# Mutating a helical minibinder against a PilZ domain protein

The binder covered a patch of strands and loops on a PilZ domain-containing protein from Pseudomonadota. This surface combined aromatic side chains and an exposed glycine with an arginine and an aspartate. All structures and binding effects here were computed, not measured, and may be mistaken.

Target: MSHADHPAYCPPSYPSDRRSAVRSRIHLSVSLITPAGDLHAATLTNISSLGFRIRSEYGVTLGRFLSLDIPQLTRYSGWVAWSYSDEFGLDVANPIPQKVIDHILALAAVKA

Starting binder, 73 residues: MKFSKKELNNMFQDLMMTIDLSLEKIVKEMKKEIKEISGEEAEKLVKALEEIEEEIMYDIYIILKNIFRRLAQ

A model of the two together, with the target as the first chain:
Amino acid sequence: MSHADHPAYCPPSYPSDRRSAVRSRIHLSVSLITPAGDLHAATLTNISSLGFRIRSEYGVTLGRFLSLDIPQLTRYSGWVAWSYSDEFGLDVANPIPQKVIDHILALAAVKA
Amino acid sequence: MKFSKKELNNMFQDLMMTIDLSLEKIVKEMKKEIKEISGEEAEKLVKALEEIEEEIMYDIYIILKNIFRRLAQ
Repeated sequence: MSHADHPAYCPPSYPSDRRSAVRSRIHLSVSLITPAGDLHAATLTNISSLGFRIRSEYGVTLGRFLSLDIPQLTRYSGWVAWSYSDEFGLDVANPIPQKVIDHILALAAVKA
Repeated sequence: MKFSKKELNNMFQDLMMTIDLSLEKIVKEMKKEIKEISGEEAEKLVKALEEIEEEIMYDIYIILKNIFRRLAQ
């Protein structure tokens, strides 16, 4: 079969440290940064130790490498592991510590 | 003698970042050259280039993911 049957759906997994990470819903404005330094607006919609779920009008391809700039935090880097409609999953090389996840969730809990 | 899981994950990330950066730079330079010619043909060429970039990144991603999955055993 050709790869044309999979542009939005790749099997989620490797590299992955855990099979079932706790996922938390979130709504936080963030920036995507390409390796060449281009910036694109995005919204973080889910977070786990394995990565991020992101909504953006920026069109991504599987394997695209992106840095995620969360205001007042260190940048995180990963690659697009899946995409569907205006959302995609960004997988990280190493698990995100729970304390970092909790901090991000606290940032997002501050509403306008 | 084997690489740890953390070392393999870091190697995979470094390869993905390096390949993406190199391809992105090449595509940007080619788009810049194409935009110096005007008209409908320039737009068609840019779209074709973007499709080729997507196909190359996808193919590389799948190949590297499969290789690193096997190395992690």

Binder helix 1 ran from target N94, past W79 and F65, to D38. Helix 2 lay against the target's T61 to R64 stretch and also reached W79. Each mutant was built on the running best and compared with it.

## M to Q at position 16

Binder M16, in helix 1, rested on target G63. With glutamine there, predicted affinity fell. The mutant had no reliable pose, but a polar amide was probably a poorer cover for the glycine than a nonpolar methionine.

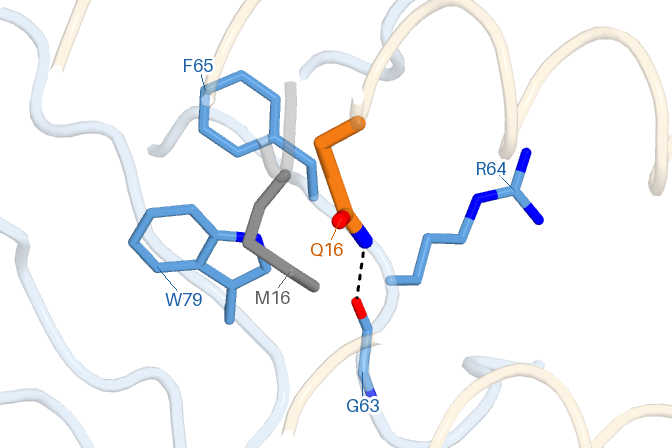
M to Q at position 16 near target G63, R64, F65 and W79, with the old side chain gray, the new one orange and target residues blue. Only one of the repeated predictions is pictured each time, with dashes for its possible hydrogen bonds; some don't hold up in repeat predictions, and the text doesn't count them.

## M to Y at position 17

Neighboring binder M17 touched target F65. Tyrosine brought a large predicted gain and became part of the running best. Y17 kept the F65 contact and added target P35. Aromatic rings sit well against both phenylalanine and proline, so spanning the two likely explained the gain.

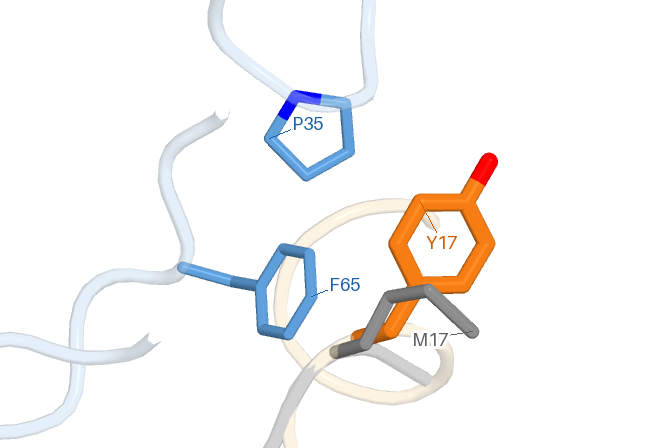
M to Y at position 17, with target P35 and F65.

## D to E at position 20, Y to L at position 58 and Y to F at position 61

Binder D20 touched target P35 and F65, formed a salt bridge with R64 and hydrogen-bonded to the F65 backbone. In helix 2, Y58 touched target L62, while Y61 met L62, G63 and W79.

The triple mutant ranked far lower and could not be placed with confidence. A longer acid might have disturbed the bonds at position 20, or losing a ring at 58 might have mattered, but no single mutation could be blamed.

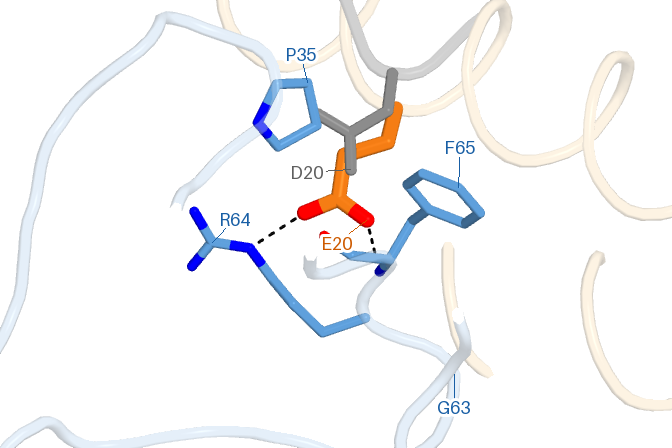
D to E at position 20, with target P35, G63, R64 and F65.

## Y to H at position 61

Binder Y61 lay across target L62, G63 and W79. The histidine mutant was predicted to bind much worse. Its pose was uncertain, though a smaller, more polar ring plausibly suited this largely nonpolar patch less well.

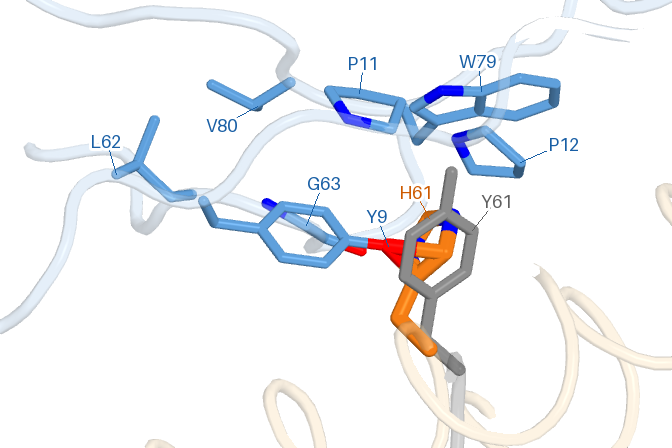
Y to H at position 61, with target residues including L62, G63 and W79.

## E to D at position 54

Binder E54, in helix 2, contacted target T61. Predicted affinity rose with aspartate, and the mutation was carried forward.

D54 still touched T61 and also formed a salt bridge with target R64. Binder E53 now leaned against R64, and M57 shifted from G63 to R64. The shorter acid may have placed its charge better, although the neighbors' rearrangement could also have contributed.

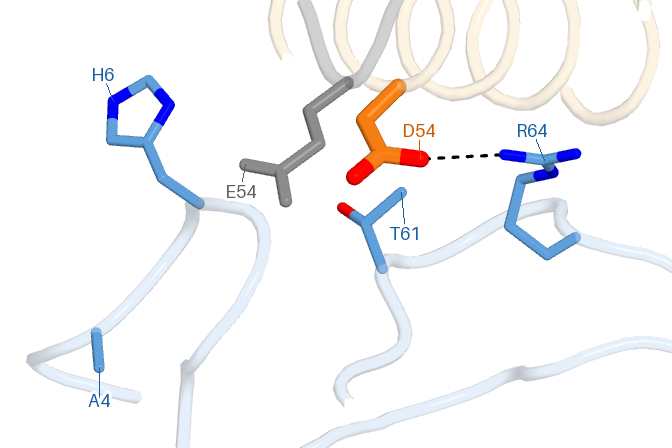
E to D at position 54, with target A4, H6, T61 and R64.

## Y to Q at position 17

Binder Y17 spanned target P35 and F65. Glutamine produced a large predicted loss. Q17 reached only F65; elsewhere, binder E24 picked up P35 and L21 lost target A36. Methionine had also missed P35, supporting the inference that a broad ring across both residues was valuable.

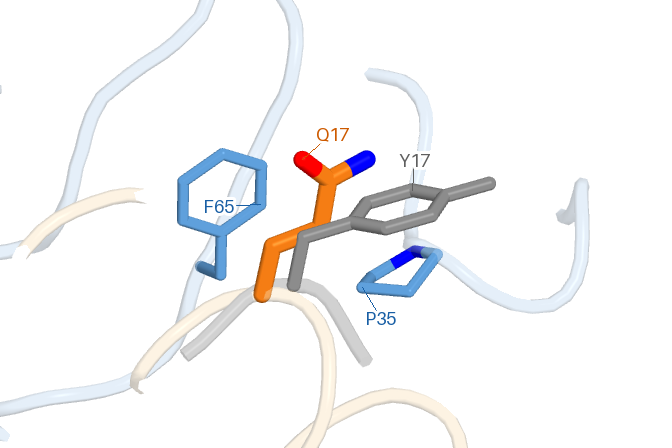
Y to Q at position 17, with target P35 and F65.

## E to H at position 24

In the running best, binder E24 hydrogen-bonded to target T34 and the A36 backbone, rested against A36 and formed a salt bridge with R64. It also sat near the like charge of target D38.

Histidine ranked far lower, with no dependable pose. Any relief from repulsion by D38 was presumably outweighed by giving up a carboxylate that reached those polar partners.

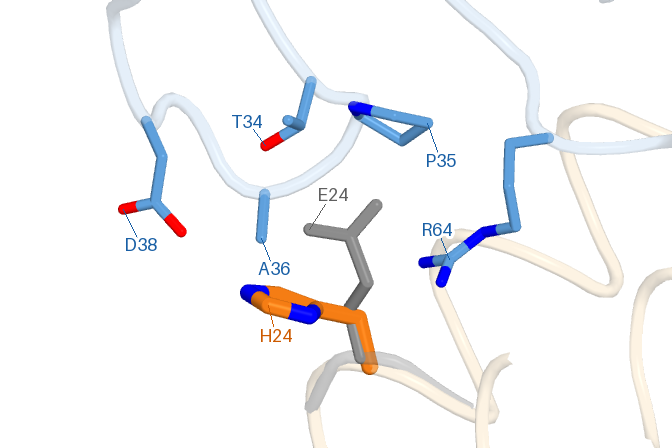
E to H at position 24, laid onto the earlier design's pose, with target T34, P35, A36, D38 and R64.

## K to H at position 28

Binder K28, further along helix 1, formed a salt bridge with target D38. Predicted affinity fell sharply with histidine, and the binding arrangement was left unresolved. Histidine is shorter and mostly uncharged at neutral pH, so it probably could not replace that ion pair.

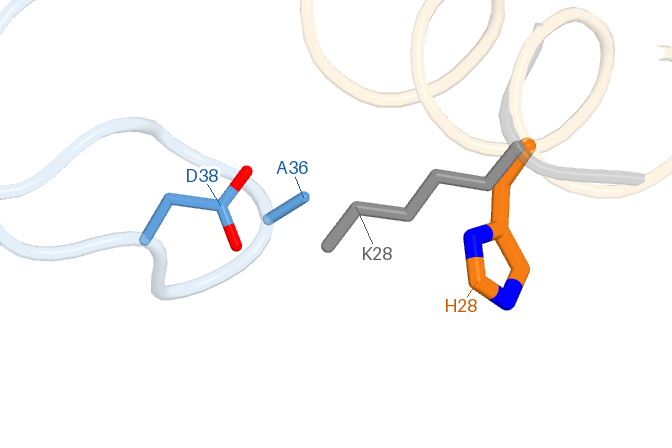
K to H at position 28, laid onto the earlier design's pose, with target A36 and D38.

## M to Y at position 16

Binder M16 still covered target G63. A tyrosine here was predicted to bind far worse. No trustworthy pose emerged, but a rigid, bulky ring may have fitted poorly so close to the target backbone.

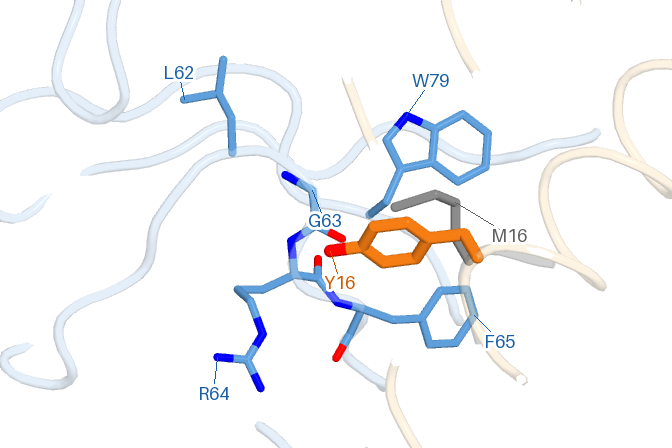
M to Y at position 16, laid onto the earlier design's pose, with target L62, G63, R64, F65 and W79.

## M to E at position 16

Glutamate was also tried in place of binder M16 over target G63. The result was a large predicted loss, again without a reliable pose. Burying a charge there would likely be costly. Together, the glutamine, tyrosine and glutamate mutants suggested a need for a side chain both nonpolar and slender.

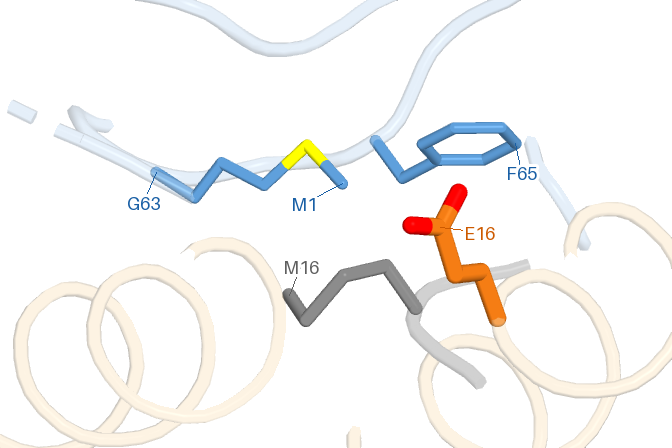
M to E at position 16, with target M1, G63 and F65.

## Y to A at position 61

This mutation removed the ring that binder Y61 laid on target L62, G63 and W79. Predicted affinity fell steeply. A61 only grazed G63 and no longer reached L62 or W79, so lost nonpolar contact was the likely cause.

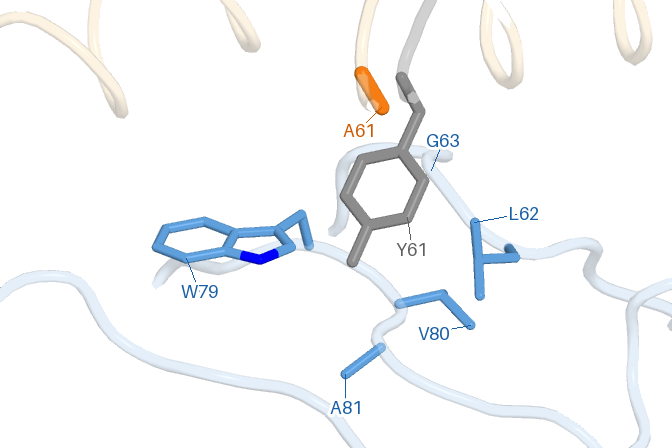
Y to A at position 61, with target L62, G63, W79, V80 and A81.

## E to D at position 24

Binder E24 linked target T34, A36 and R64, close to D38. Aspartate kept the charge on a shorter side chain. The mutant ranked much lower and its placement was uncertain. Taken with the histidine result, this suggested that the site needed glutamate's reach as well as its charge.

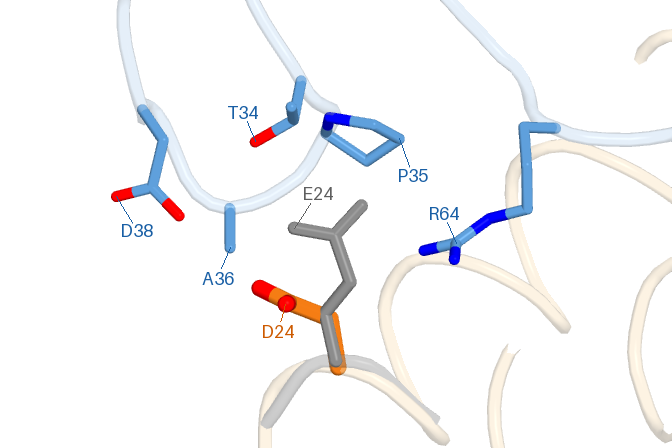
E to D at position 24, laid onto the earlier design's pose, with target T34, P35, A36, D38 and R64.

## Y to F at position 61

Phenylalanine removed just the hydroxyl from binder Y61, whose partners were target L62, G63 and W79. Predicted affinity was about unchanged, and the running best kept its tyrosine.

F61 held the same contacts, while binder Y58 gained one with target T61. Set beside histidine and alanine, this implied that the six-membered ring mattered and the hydroxyl was dispensable. It also cast suspicion on positions 20 and 58 in the earlier triple mutant, though that had a slightly different background.

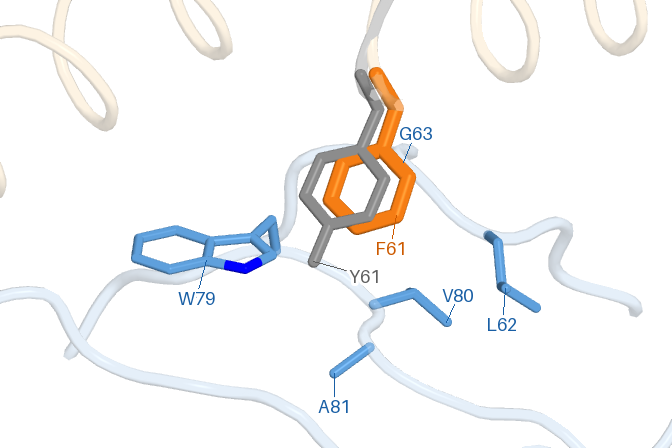
Y to F at position 61, with target L62, G63, W79, V80 and A81.

## M to E at position 57

Binder M57, in helix 2, lay against target R64. Although glutamate offered a complementary charge, it was predicted to bind much worse, with no convincing pose. Binder D20, E24, E53 and D54 already paired with R64, so another acid may have crowded like charges while removing nonpolar cover.

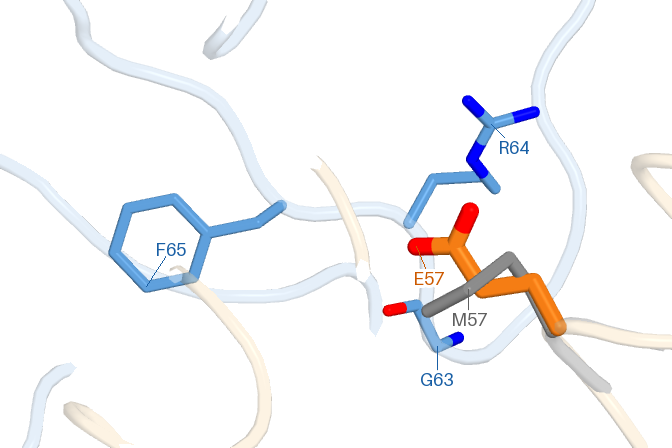
M to E at position 57, laid onto the earlier design's pose, with target G63, R64 and F65.

## Q to S at position 13, K to L at position 25 and A to K at position 72

Binder Q13 touched target F65, W79 and A93. Neither K25 in helix 1 nor A72 in helix 2 had a steady target contact. Together the mutations gave a predicted gain, and all three entered the running best.

S13 touched only W79, L25 brushed target A36, and K72 made no lasting contact. These contacts did not explain the gain, and no mutation could be credited alone.

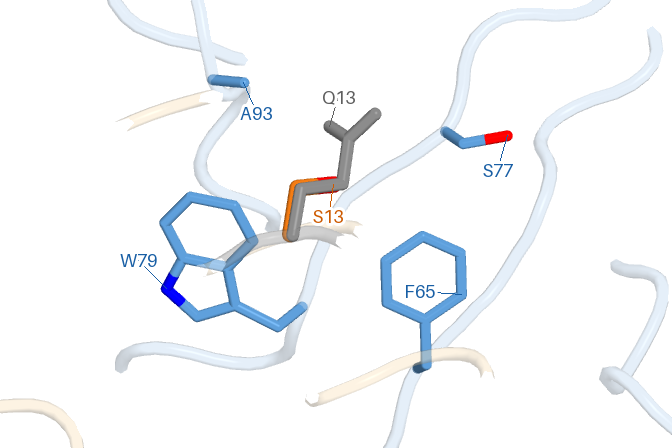
Q to S at position 13, with target F65, S77, W79 and A93.

## S to T at position 13

Binder S13 sat against target W79. With threonine, predicted affinity fell a long way. T13 touched target F65 instead of W79. Since the larger glutamine had been accommodated, size alone was an unlikely cause; threonine's branching near the backbone may have fitted badly or strained the helix.

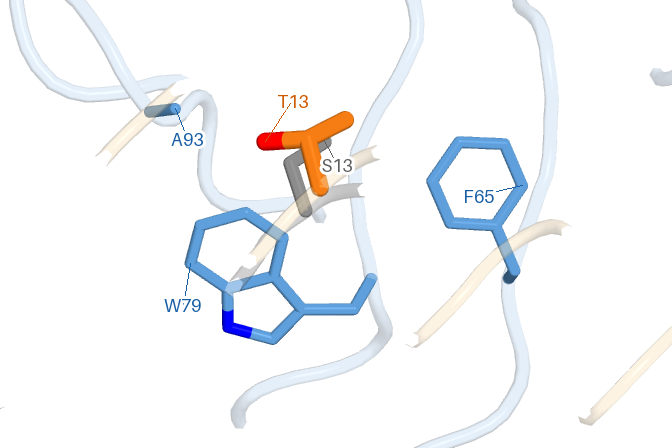
S to T at position 13, with target F65, W79 and A93.

## The overall best design

The best design carried Q to S at position 13, M to Y at position 17, K to L at position 25, E to D at position 54 and A to K at position 72. It ranked far higher than the start, with a confidently predicted interface.

Final binder: MKFSKKELNNMFSDLMYTIDLSLELIVKEMKKEIKEISGEEAEKLVKALEEIEDEIMYDIYIILKNIFRRLKQ

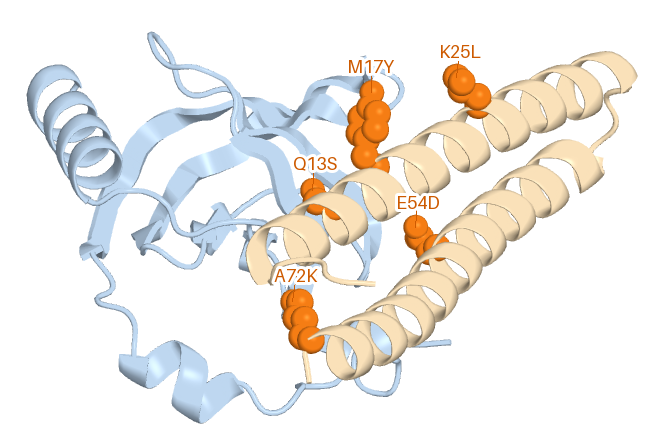
The whole final complex, with the target pale blue, the binder pale orange and side chains that differ from the start as orange spheres.

## What this target wants from a binder

The predictions favored a nonpolar core: tyrosine at binder position 17 across target P35 and F65, tyrosine or phenylalanine at 61 over L62, G63 and W79, and methionines at 16 and 57 against G63 and R64.

Around that core, they favored glutamate at binder position 24 for target T34, A36 and R64, aspartate at 54 for R64, and lysine at 28 for D38. Serine at 13 suited the spot beside W79, though its gain came with other mutations. Binder D20 and Y58 were never changed alone. Other contacts went untested, including binder K6, N9 and N10 at target A93 and N94, and F12 at W79.

The predictions disfavored polar or bulky residues at 16, glutamine at 17, small or polar residues at 61, another acid at 57, histidine at 24 or 28, and threonine at 13. Even similar side chains were not interchangeable: shortening glutamate to aspartate gave a predicted gain at 54 and a large predicted loss at 24.